The target is the retrotransposon gag domain-containing protein from Sesamum.

Target sequence: MIFLKEFADKYTPPIFRNRKKVEFLELKQNELYVAEYELQFVQLTKYAPKEVSIDELRRDKFERGLRLKIREKIAIKPSSYGALMEVTLRAEETSLERSSTEAK

Starting minibinder sequence: SEELIRALAEAADLVRDPEFSETKGAYQRQIARARSIEDAWRYARVFFELIELLSEDTSERFNRVMERIRRLLEEEARR

All structures and binding outcomes here come from computation, not from measurement.

Round 1 tries R35L in a binder loop, where the arginine rests against the target's E97 and forms a salt bridge with it. Computed binding goes down. Leucine touches the target's E93 and E97 but cannot pair with their charges, which may be the cost. Elsewhere, binder Q30 gains a hydrogen bond to E93, and binder Y27 loses its packing against target E38. The starting design remains the baseline.

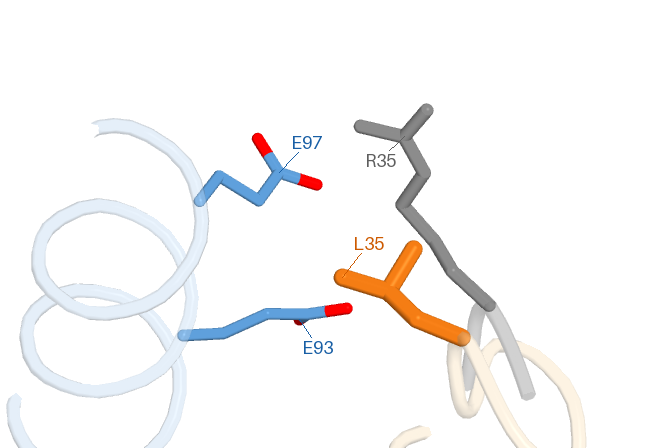
R35L beside target E93 and E97, with the old side chain gray, the new one orange and target residues blue. In every panel, a dashed line is a polar contact in that particular model; the discussion ignores those that don't recur across predictions.

Round 2 makes V46T in the binder's helix 3, at a valine that contacts target A35. The swap is expected to reduce affinity. Threonine keeps A35 and adds target L39, while binder L50 reaches target E38. Despite these additions, a hydroxyl probably suits this nonpolar spot less well than a methyl.

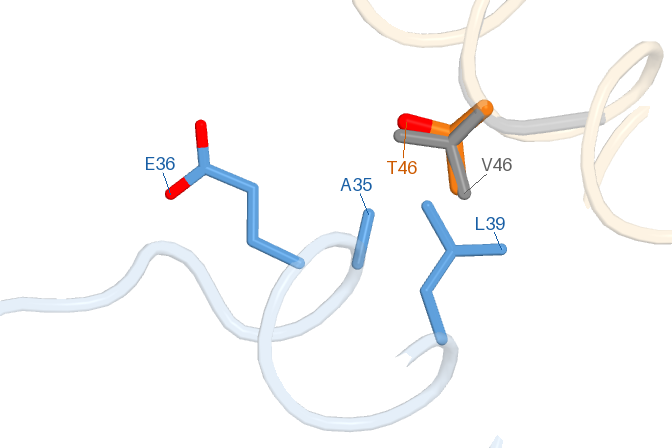
V46T with target A35, E36 and L39.

Round 3 combines R29L and E49R. On helix 2, R29 forms a salt bridge with target E86; on helix 3, E49 lies against target L39. The calculation disfavors the pair. R49 still meets L39, but the new leucine only grazes target R90, and binder Y27 no longer packs against E38. The missing salt bridge is a plausible cause, though neither swap is tested alone.

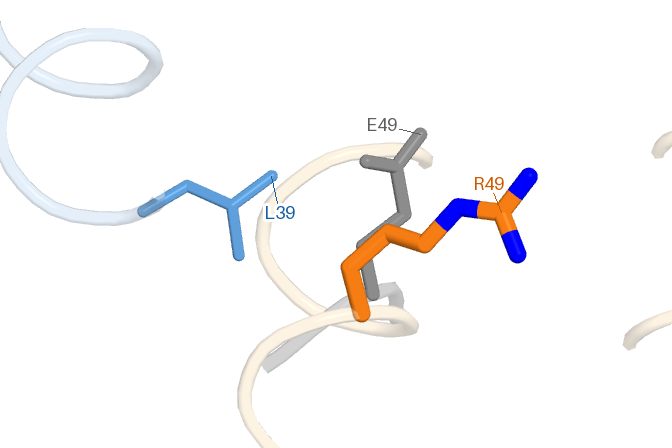
E49R with target L39.

Round 4 changes neighbors on helix 2 with A26Y and Y27M. A26 sits against target E86, while Y27 touches target A35, E38 and L89 and hydrogen-bonds to E38. Predicted binding falls sharply, and the binder cannot be placed with confidence. Tyrosine may be too bulky for the alanine's space, and methionine lacks Y27's ring and hydroxyl; either could be responsible.

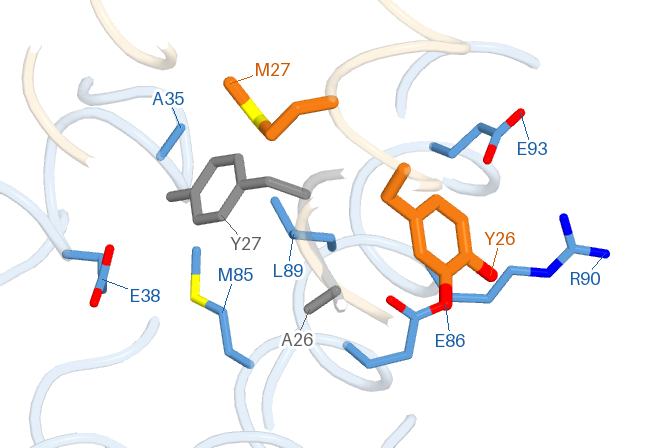
Y27M and A26Y with target A35, E38, M85, E86, L89, R90 and E93.

Round 5 returns to the valine facing target A35, with V46I. Computed binding is essentially unchanged, and the baseline keeps valine. Isoleucine holds A35 and also reaches target E36. Set beside the threonine result, this suggests that nonpolar character matters more here than a little extra size.

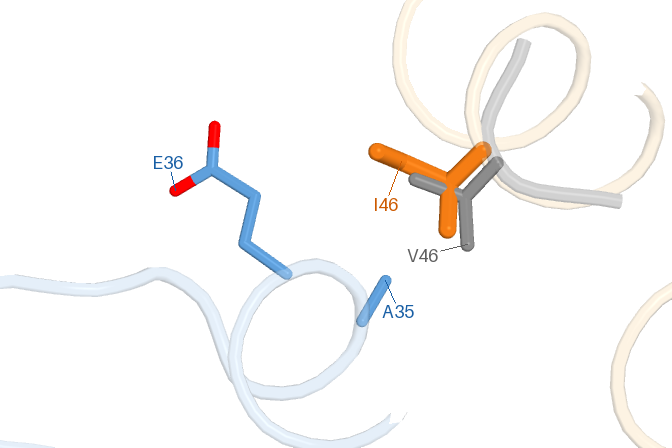
V46I with target A35 and E36.

Round 6 introduces Q30M, replacing a helix 2 glutamine that leans on target L89. The variant is far inferior by the score, and its position on the target is uncertain. Methionine might seem a natural partner for leucine, but the target's charged R90 and E93 are also nearby, and they may be better served by a polar amide.

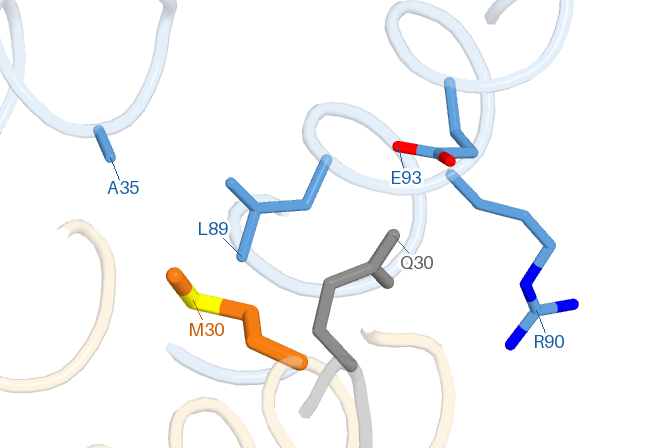
Q30M, overlaid on the baseline's pose, with target A35, L89, R90 and E93.

Round 7 pairs E49A with L50E on helix 3. Both original residues touch target L39, and L50 also touches target V42. The pair is predicted to diminish binding greatly, leaving no reliable arrangement of the complex. Forcing a charge against a hydrophobic patch is a likely cause, although shortening E49 may contribute.

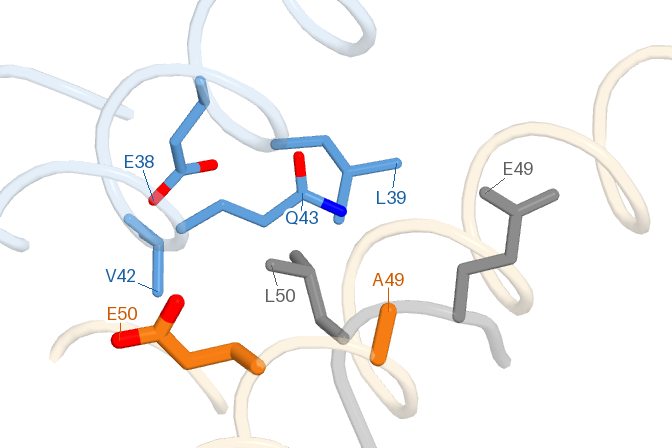
L50E and E49A, overlaid on the baseline's pose, with target E38, L39, V42 and Q43.

Round 8 tests E19D and R42V. E19, on helix 2, makes a salt bridge with target R58, and R42, on helix 3, lies against target Y33. Together the swaps are expected to reduce affinity. Aspartate keeps the bridge and valine still touches Y33, so the contacts offer no clear explanation.

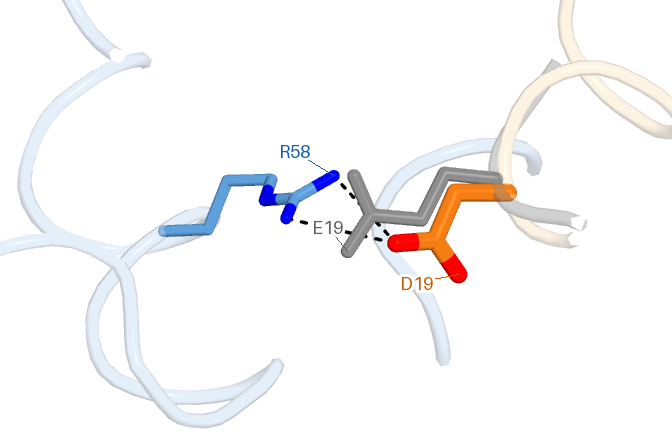
E19D with target R58.

Round 9 makes L54E farther along helix 3, where the leucine meets target V42. Computed binding drops steeply, and no trustworthy binding mode emerges. This single swap suggests that the surface around V42 needs a hydrophobic partner: a carboxylate there would give up water and find no opposite charge on the valine.

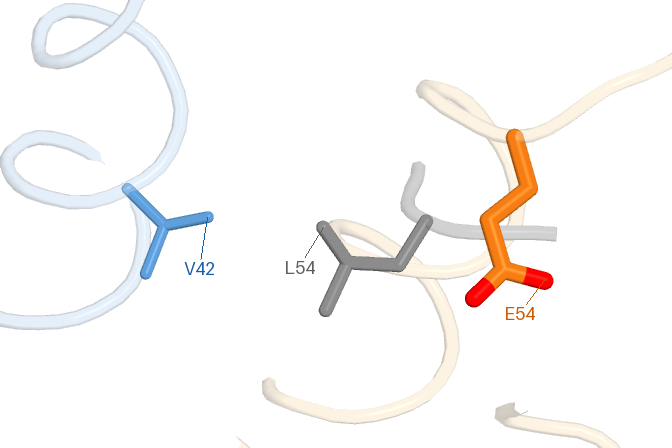
L54E, overlaid on the baseline's pose, with target V42.

Round 10 tries Q30I at the glutamine next to target L89. The calculation strongly disfavors it and cannot settle on a placement. Like methionine, isoleucine removes the amide, and its branching near the backbone may also fit the helix poorly. Hydrophobicity alone does not appear to be what this site needs.

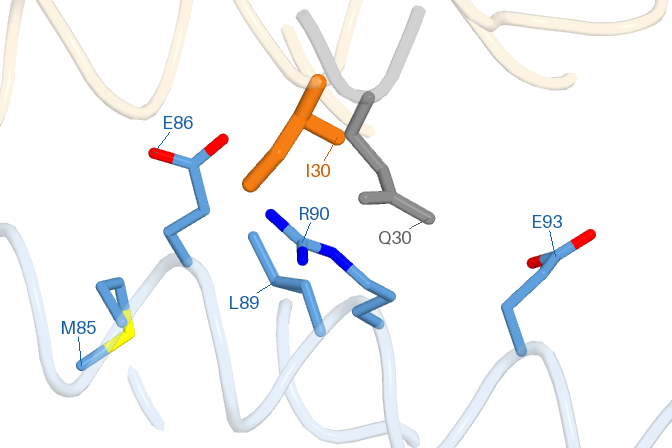
Q30I, overlaid on the baseline's pose, with target M85, E86, L89, R90 and E93.

Round 11 reverses a charge with R42E, at the arginine contacting target Y33. A large loss of affinity is predicted, with the docking left in doubt. Arginine can lay its flat, positive end against an aromatic ring, whereas glutamate is a poor substitute and may be repelled by the target's nearby E36.

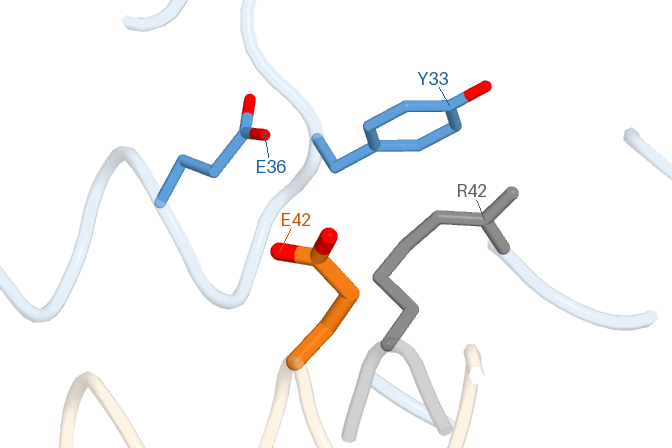
R42E, overlaid on the baseline's pose, with target Y33 and E36.

Round 12 brings together R29Q and R35N, whose arginines form salt bridges with target E86 and E97, respectively. The result is inferior by the score. Q29 only brushes E86, while N35 makes a hydrogen bond to E97. Neutral amides may not make up for the lost charge pairs, but the cost cannot be divided between the swaps.

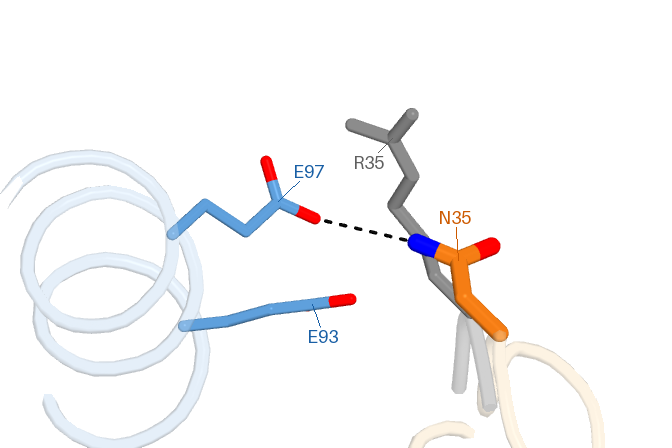
R35N with target E93 and E97.

Round 13 applies R42G, removing the side chain that rests on target Y33. Computed binding goes down a long way, and the model of the complex becomes unreliable. Since glycine adds no negative charge, the arginine seems useful in its own right, though glycine could also loosen the helix.

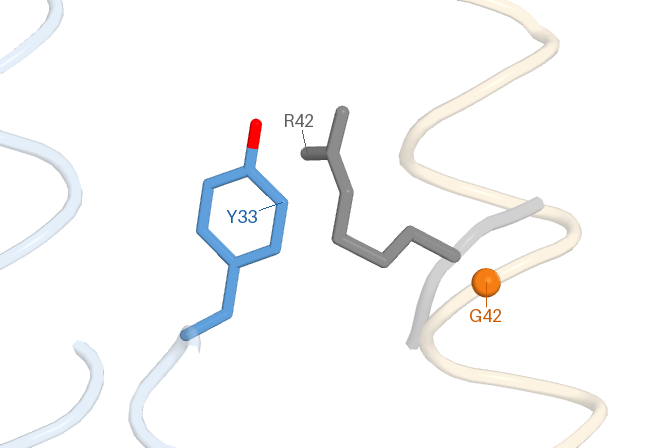
R42G with target Y33.

Round 14 makes L50I, at the leucine spanning target L39 and V42. This swap is predicted to diminish binding. Isoleucine loses both partners and touches target E38 instead. The two side chains have the same size, so the position of the branch probably determines whether the hydrophobic patch is reached.

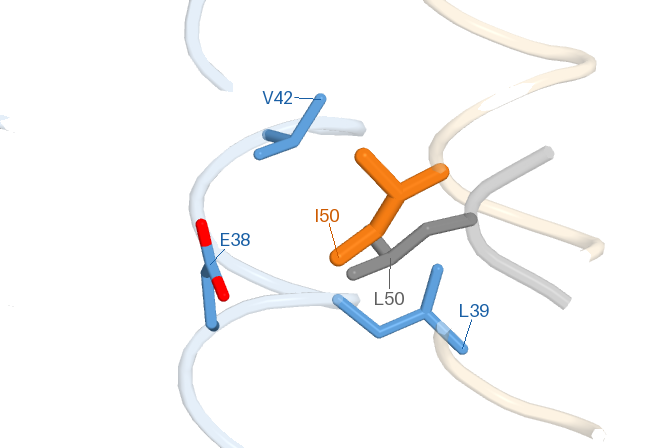
L50I with target E38, L39 and V42.

Round 15 tries E19W, replacing the glutamate paired with target R58. The swap is expected to enhance affinity greatly, and it becomes the new baseline. Tryptophan nestles against target I54, D55, R58 and Y81, and binder T23 now contacts target Y81 and M85. The broad ring likely buries enough surface to outweigh the salt bridge, covering an area that neither glutamate nor aspartate fills.

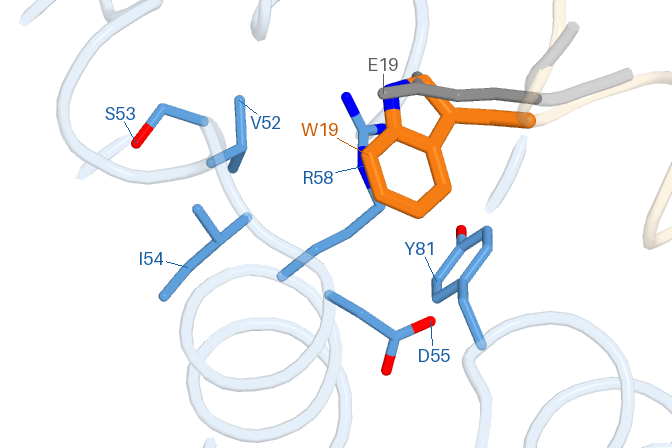
E19W with target V52, S53, I54, D55, R58 and Y81.

Round 16 adds R42W and E49T to this baseline, at the residues touching target Y33 and L39, respectively. The variant is far inferior by the score. W42 contacts Y33 and target E36, while T49 and now binder V46 touch L39. Along helix 2, however, W19 loses target Y81, A26 loses target M85, and E22 loses a hydrogen bond to the backbone of target G82. The bulky ring may shift the whole binder, though E49T could share the blame. Neither swap is kept.

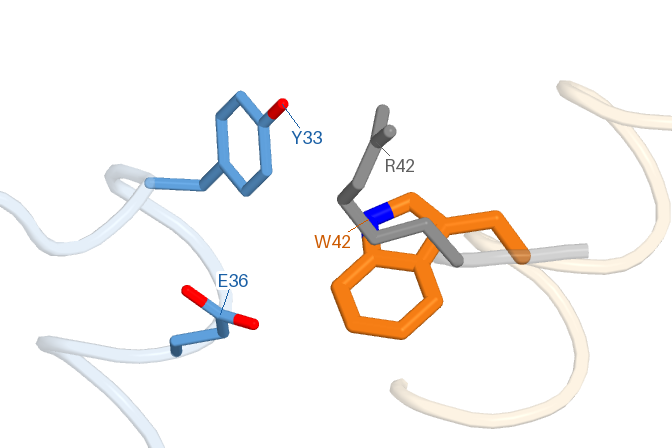
R42W with target Y33 and E36.

Round 17 combines E22Q and R35L. In the baseline, E22 hydrogen-bonds to the backbone of target G82 but sits near the like charge of target D55, and R35 contacts target E97 through a salt bridge. Computed binding goes up, and both swaps join the baseline. Q22 keeps the hydrogen bond without the repulsion, and L35 touches target E93 and E97. Binder R33 loses its salt bridge to target E86 and its packing against target R90. Because R35L alone was disfavored in round 1, charge relief at position 22 is a tempting explanation, but the background has changed and E22Q is never tested alone.

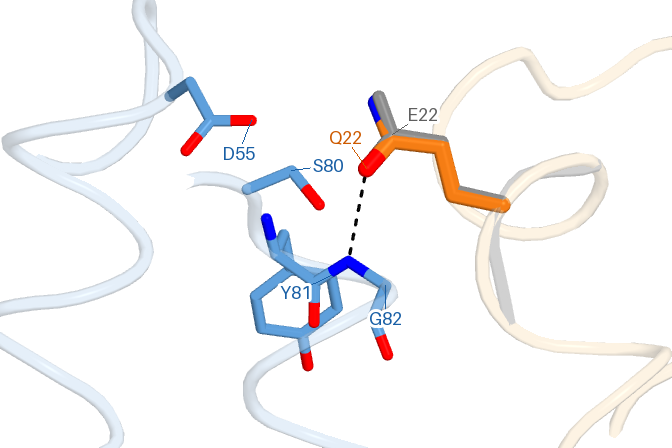
E22Q with target D55, S80, Y81 and G82.

Round 18 tests F20V and Q30H on helix 2. F20 has no consistent contact with the target, and Q30 meets target L89. The pair is expected to reduce affinity severely, and the binder's placement is again uncertain. Histidine is polar, but its rigid ring may not mimic glutamine's shape and hydrogen bonding. Losing F20 might instead disturb the binder's own fold. The baseline stays as it is.

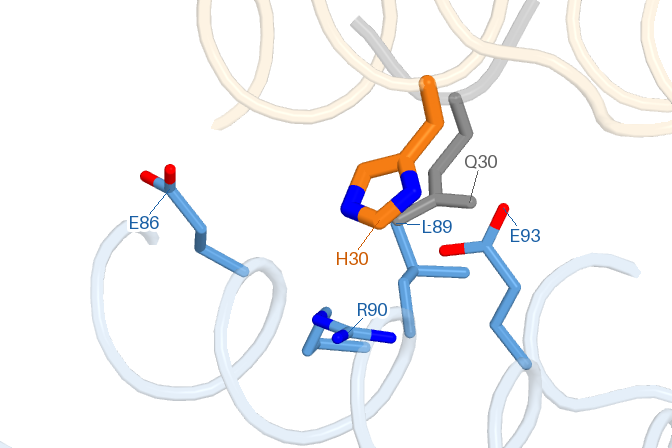
Q30H with target E86, L89, R90 and E93.

The best design overall carries E19W, E22Q and R35L. It is far superior to the start by the score, and its interface is predicted with confidence.

Final sequence: SEELIRALAEAADLVRDPWFSQTKGAYQRQIARALSIEDAWRYARVFFELIELLSEDTSERFNRVMERIRRLLEEEARR

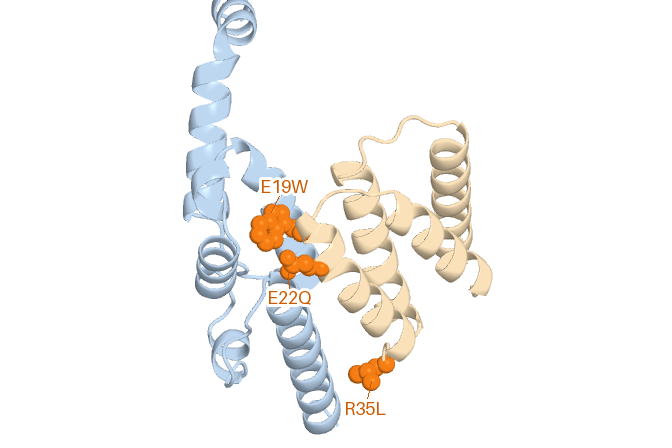
The whole final complex, with the target pale blue, the binder pale orange and side chains that differ from the start as orange spheres.

For this target, the predictions favor a large aromatic residue at binder position 19, covering target I54, D55, R58 and Y81. More tentatively, they favor a neutral amide at 22, bonding to the target's G82 backbone without repelling D55. Along the rest of helix 2, they support keeping a small residue at 26 against target M85 and E86, tyrosine at 27 by target A35, E38 and L89, and arginine at 29 for target E86, although these are changed only in pairs. Every variant lacking glutamine at 30 fares much worse. Leucine at 35 is accepted alongside W19 and Q22, with no demonstrated benefit of its own.

On helix 3, the predictions favor arginine at 42 against target Y33, valine or isoleucine at 46 against target A35, and leucines at 50 and 54 on the patch formed by target L39 and V42. They argue against acids facing that patch, a hydroxyl at 46, isoleucine at 50, and removing or reversing the positive charge at 42.